The target is gp17, a tail completion protein from Dialister invisus. Its site is a patch of helices and neighbouring loops, approached here by a nanobody.

Target sequence: MALKIPFNAVQKALYELLSKGQTVPVTEHIPTGQEEFPYIWIGASNDVPENDNKTNDIHLLTQEIDLWSDQGGTLEINNIMNDVIFLVTHYKLRMPGYHVINTEVVSVASNGELYQDGFTAYHGKIILHFEIQQEVK

Starting nanobody: EVQLVESGGGQVETGGSLRLSCQASGSIDDIDLMAWFRQRPGKEREFVATINIDDDTTTYGSSVKGRFTISRDNAKSTVYLQMNSLKPEDTAVYYCYALKDLEFSWGQGTQVTVSS

Predicted structure:
Amino acid sequence: MALKIPFNAVQKALYELLSKGQTVPVTEHIPTGQEEFPYIWIGASNDVPENDNKTNDIHLLTQEIDLWSDQGGTLEINNIMNDVIFLVTHYKLRMPGYHVINTEVVSVASNGELYQDGFTAYHGKIILHFEIQQEVK
Amino acid sequence: EVQLVESGGGQVETGGSLRLSCQASGSIDDIDLMAWFRQRPGKEREFVATINIDDDTTTYGSSVKGRFTISRDNAKSTVYLQMNSLKPEDTAVYYCYALKDLEFSWGQGTQVTVSS
Repeated sequence: MALKIPFNAVQKALYELLSKGQTVPVTEHIPTGQEEFPYIWIGASNDVPENDNKTNDIHLLTQEIDLWSDQGGTLEINNIMNDVIFLVTHYKLRMPGYHVINTEVVSVASNGELYQDGFTAYHGKIILHFEIQQEVK
Repeated sequence: EVQLVESGGGQVETGGSLRLSCQASGSIDDIDLMAWFRQRPGKEREFVATINIDDDTTTYGSSVKGRFTISRDNAKSTVYLQMNSLKPEDTAVYYCYALKDLEFSWGQGTQVTVSS
């Protein structure tokens, strides 16, 4: 059995869940600066195939999700982050070729960002860990 | 699209109980999960409870665990929230949420008011 990088399966599953499970637009592409607020970006992924057990088919994947809003105060960005966390922790993701063993929210952060023209935006970041078993075929 | 209708909200004294209902259009057998949320004005929407329809796995928010119970009745296409030992901080608009085939629906909300 050959090891397959799970990035496309994870990003597709997250894109479908987040795009359809809540109202804020989702992108998988690096933001260009043309996006209307609020939006969600499925950002960087990192995969570490785990070999501490009997199989080489376990992947420990770290996935970033970045969120942006421009409402005054933190209420909008926090609501969006809570909706994302609810979805990723309670919906059983389906990833063809893989079985999701565990999903963990590793960190959640939000910050206000000031621009030179006096506009304020809010940036949320959620770090997820997935434990994923590659299926034998 | 699933249509959701909440009912059972109202006014109750501290220590009292209420049962909220969320009736879904069509059968709930095809729904992936249903959940209750609540929101006070100017506050974040708060997760209350969820039930995974496939296996009846339930999860509760820390502020309601032990006092609230989510359940379902497939014959009535309805999910319930039994709220016991109510406190003034439970005062909120309660919303039903459903996810079916990666398509979400929200109810209109029902007001719960817990008086001292």

Numbering runs sequentially along each chain, not by an antibody scheme. All structures and outcomes are model predictions, untested by experiment. Each variant is built on the reference, the best design so far, initially the starting nanobody.

In the binder's CDR3, Y97 packs on target F86 and hydrogen-bonds to G21's backbone. Binder F104 covers the target's K20–T23 stretch, bonding backbone to backbone with K20. What is the net effect of Y97L with F104Y?

Prediction: A large loss in binding. No reliable pose emerges, and either substitution could be responsible.

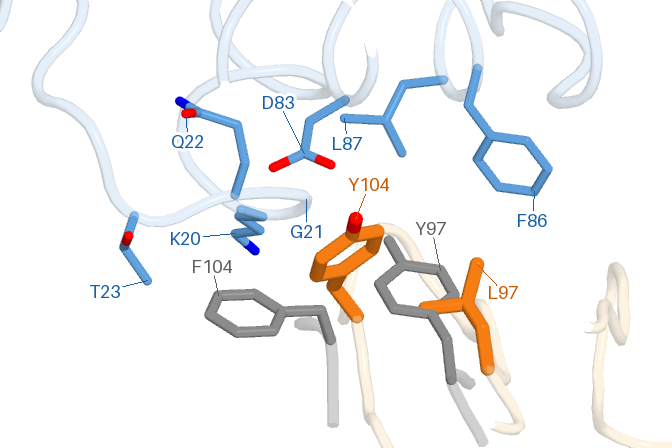
Y97L and F104Y near target K20–T23 and F86, with old side chains gray, new ones orange and target residues blue. Dashes in these pictures mark polar contacts in a single prediction; only those that persist from model to model count as bonds in the text.

Binder T59 rests on target H90. Does the variant combining T59I with Y97G and F104I lose affinity?

Prediction: Yes, heavily. The model cannot place it confidently, perhaps because two aromatic contacts go at once.

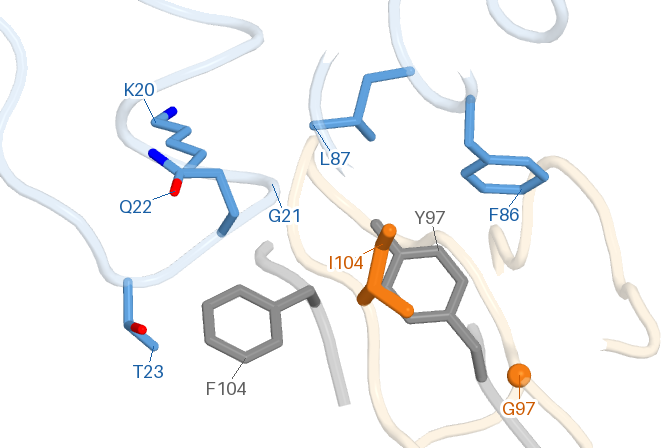
Y97G and F104I beside target K20–T23, F86 and L87.

Binder E103, next to F104, only grazes target K20. Good or bad for binding: E103H with F104R?

Prediction: Neither. H103 packs on target K20, while R104 touches G21 and Q22 and forms a salt bridge with D83. Several backbone hydrogen bonds disappear, possibly cancelling the gains. The reference stands.

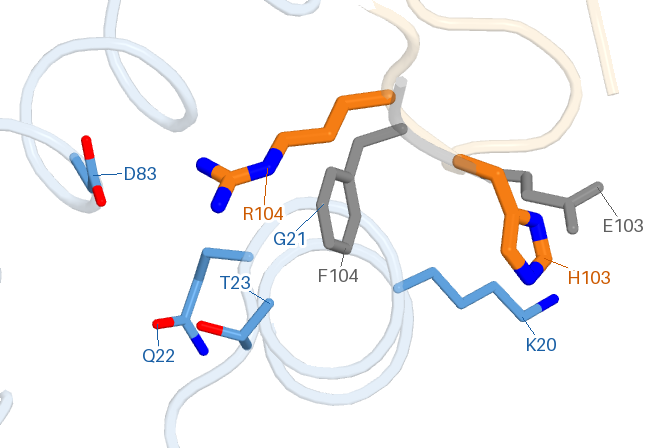
E103H and F104R with target K20–T23 and D83.

Binder L33, in CDR1, packs on target F86, H90 and Y91, and binder L102 on E16, L17, K20 and Y91. How does the L33G, L102Y, F104E variant stack up against the reference?

Prediction: Far behind, without a dependable pose. Lost packing, crowding and added negative charge are all possible causes.

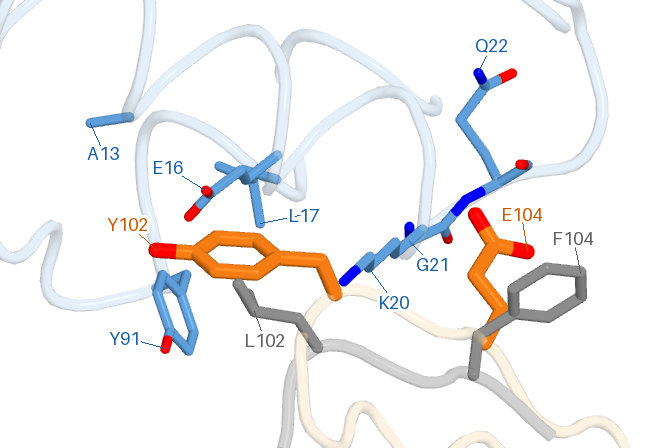
L102Y and F104E laid onto the reference's pose, near target E16, L17, K20 and Y91.

Is F104D alone, replacing the ring over target K20–T23, affinity-enhancing, affinity-reducing or neutral?

Prediction: Affinity-reducing, with no convincing pose. Aspartate is probably too short to cover this stretch, and its charge may be unwelcome near exposed backbone carbonyls.

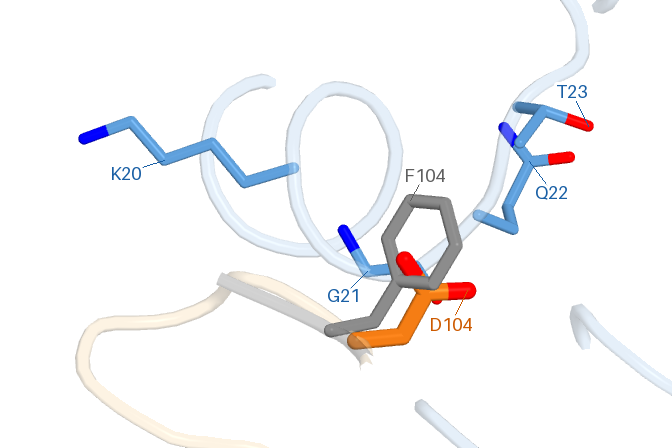
F104D beside target K20–T23.

Binder D32 lies against target Y91. What is the net effect of D32E together with Y97F?

Prediction: A large loss in binding, leaving the pose uncertain. Phenylalanine lacks the hydroxyl to bond with target G21, but its effect cannot be separated from that of the longer acid.

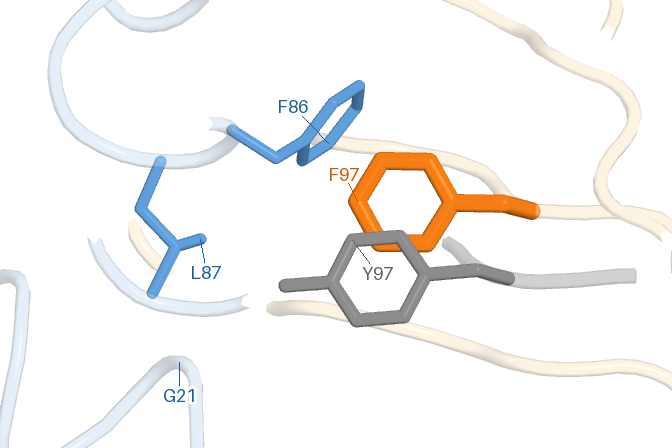
Y97F with target G21, F86 and L87.

Does affinity fall with D32Y and F104L, which alter the contacts with target Y91 and K20–T23?

Prediction: Yes, sharply. No trustworthy complex forms. Tyrosine may be too bulky at 32, or leucine a poor replacement for the ring at 104.

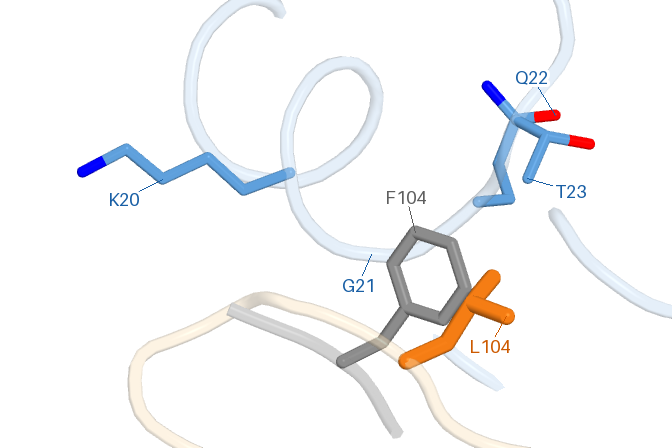
F104L beside target K20–T23.

Good or bad for binding: D32S with Y97W, at the positions touching target Y91, F86 and G21?

Prediction: Good, and this becomes the reference. S32 keeps the contact with target Y91. W97 gives up the G21 bond but spans F86 and L87, while binder L102 bonds to G21's backbone and binder D54 pairs with target R94. Broader hydrophobic packing may help, though neither substitution is isolated.

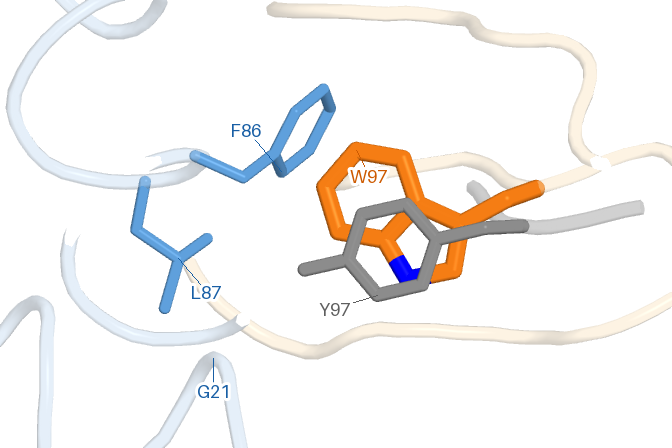
Y97W with target G21, F86 and L87.

Binder W97 now covers target F86 and L87, L102 sits among E16, L17, K20 and Y91, and F104 lies on G21–T23. How does the W97F, L102A, F104R variant compare?

Prediction: Ahead, so all three are carried forward. F97 retains target F86, and binder L99 picks up L87. A102 keeps leucine's contacts and adds a backbone hydrogen bond to target Y91. R104 bonds to the backbone of target K20 and Q22, and binder D101 replaces D54 as R94's partner. CDR3 plausibly seats more snugly.

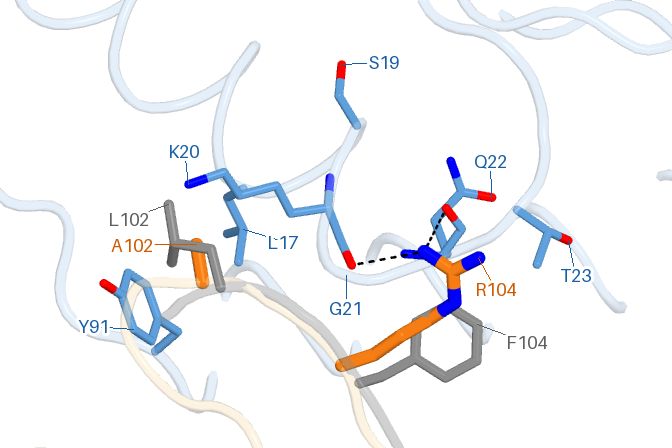
L102A and F104R with target L17, S19–T23 and Y91.

Binder A102 nestles among target E16, L17, K20 and Y91, its backbone bonded to G21 and Y91. Is the reversal A102L affinity-enhancing, affinity-reducing or neutral?

Prediction: Strongly affinity-reducing, with no settled pose. Earlier references accommodate leucine, so the need for a small residue probably comes with the loop's new arrangement.

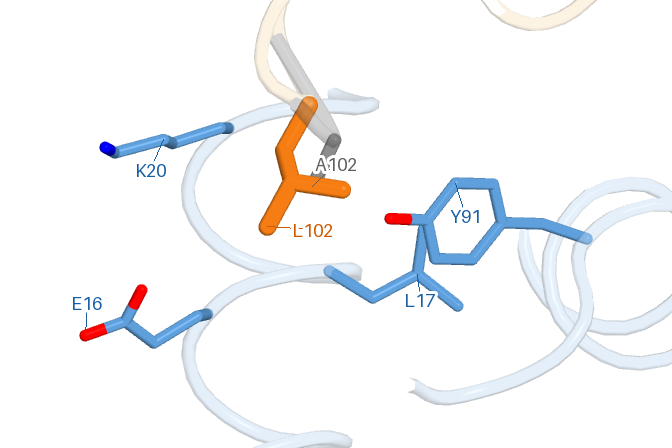
A102L among target E16, L17, K20 and Y91.

Binder M34, in CDR1, has no lasting contact with the target. What is the net effect of M34V?

Prediction: A net gain in binding, giving a new reference. V34 makes no steady contact either, but binder D55 forms a salt bridge with target K92, and binder D101 a backbone hydrogen bond to K20. The effect seems indirect, perhaps through the nanobody's internal packing.

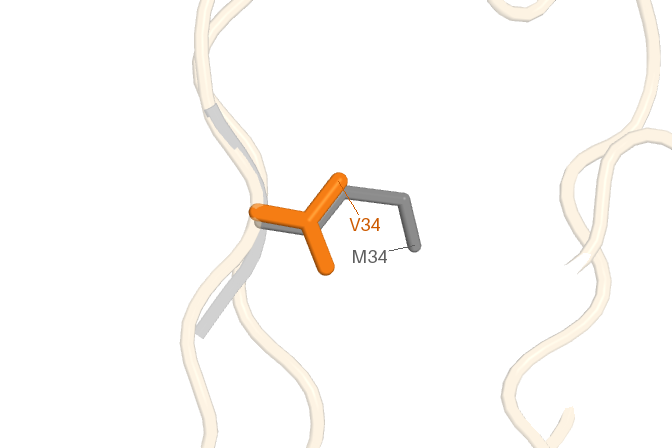
M34V, with no target residue close enough to draw.

Binder L33 touches target F86, H90 and Y91, while R104 lies along G21–T23 and bonds to the backbone of K20 and Q22. Does the L33I, R104L variant lose affinity?

Prediction: Yes, severely, and no clear pose remains. Leucine's side chain cannot donate hydrogen bonds as arginine's does, though isoleucine's different branching may also matter.

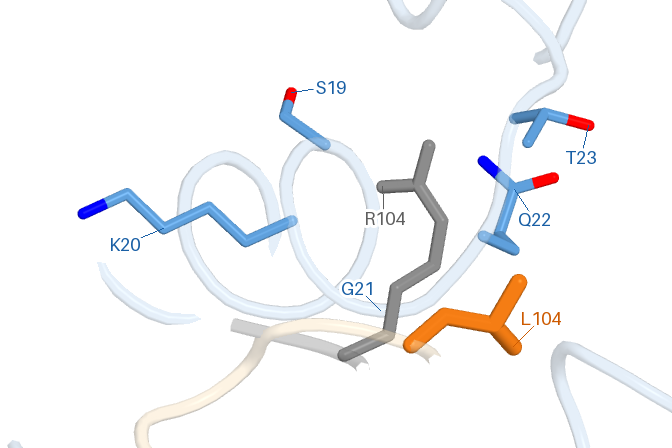
R104L beside target S19–T23.

Binder N52, in CDR2, brushes target H90 and K92, and binder D101 engages K20 and R94. Good or bad for binding: N52D with D101G?

Prediction: Very bad. The placement is unreliable. Glycine cannot form the salt bridge to target R94 and may loosen CDR3, but N52D could share the blame.

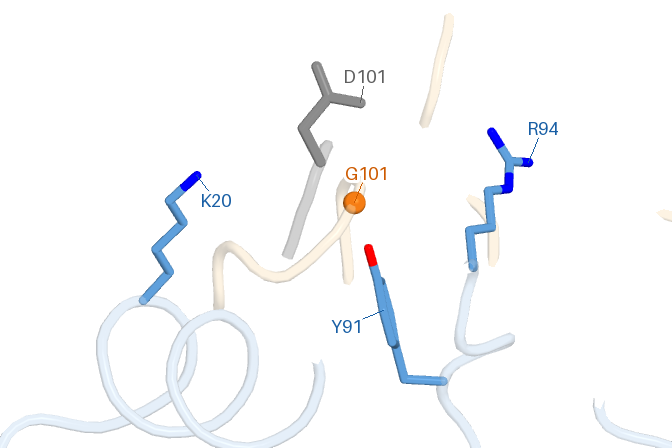
D101G with target K20, Y91 and R94.

Binder A35 touches target F86, A102 sits against E16, L17 and Y91, and E103 packs on K20. How does the A35G, A102S, E103T variant stack up?

Prediction: Far behind, with no credible pose. Losing a methyl against target F86, or putting a hydroxyl in the snug site at 102, might explain it.

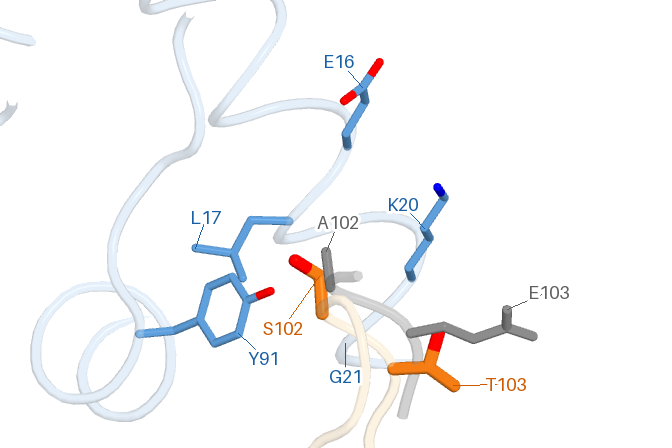
A102S and E103T with target E16, L17, K20, G21 and Y91.

In CDR2, binder T50 packs on target H90 and D55 pairs with K92. Is T50S with D55R affinity-enhancing, affinity-reducing or neutral?

Prediction: Strongly affinity-reducing. S50 hydrogen-bonds to target H90, but R55 puts positive charge against K92, and binder L33 loses target Y91. Repulsion replacing a salt bridge is the likeliest cause, though it is not isolated.

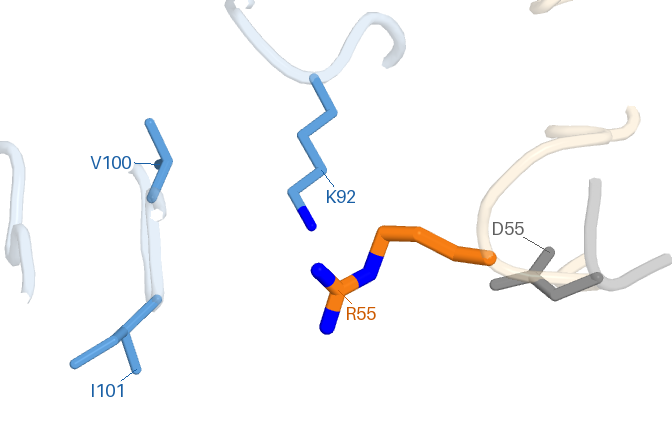
D55R with target K92, V100 and I101.

Binder S32 rests on target Y91, and R104 runs along K20–T23. What is the net effect of S32K with R104S?

Prediction: A net loss in binding. K32 still touches target Y91 but brings like charge near R94. S104 bonds to the backbone of target K20 and G21 yet no longer reaches Q22 or T23, and the K92 salt bridge goes. Repulsion and reduced coverage may both contribute.

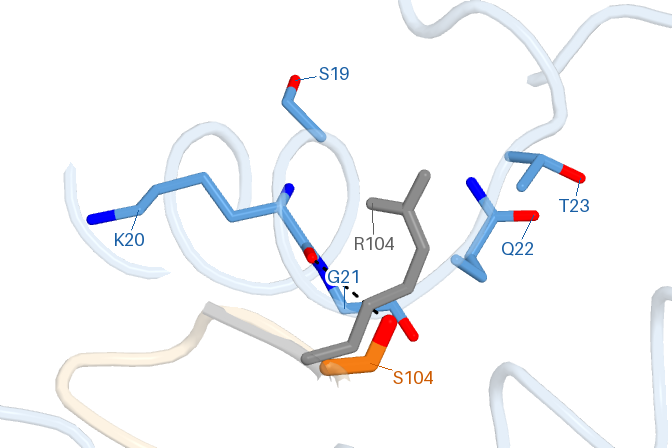
R104S beside target S19–T23.

The best design overall is the reference reached with M34V, carrying D32S, M34V, Y97F, L102A and F104R. Its modelled interface is confident, and it is predicted to bind far better than the start.

Final nanobody: EVQLVESGGGQVETGGSLRLSCQASGSIDDISLVAWFRQRPGKEREFVATINIDDDTTTYGSSVKGRFTISRDNAKSTVYLQMNSLKPEDTAVYYCFALKDAERSWGQGTQVTVSS

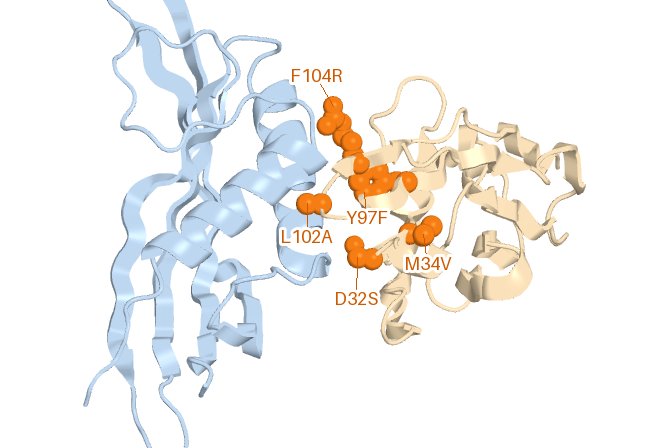
The final complex, target pale blue and binder pale orange, with side chains that differ from the start as orange spheres.

What does this target want from a binder? The predictions favor hydrophobic cover for target F86, L87, H90 and Y91, supplied by binder L33, A35, F37, F47, T50, L99 and an aromatic ring at 97. They favor small residues at binder 32 and 102, valine behind the interface at 34, and a long hydrogen-bond donor, arginine, at 104 along the target's K20–T23 backbone. Charges are best matched, with binder D55 facing target K92, D101 facing R94, and framework R45 facing D83.

They disfavor aspartate at binder 104, leucine at 102 once CDR3 is rearranged, and probably positive charge near target K92 or R94. Context matters: F97 and R104 each appear in a variant that brings no predicted gain, yet both belong to the best design.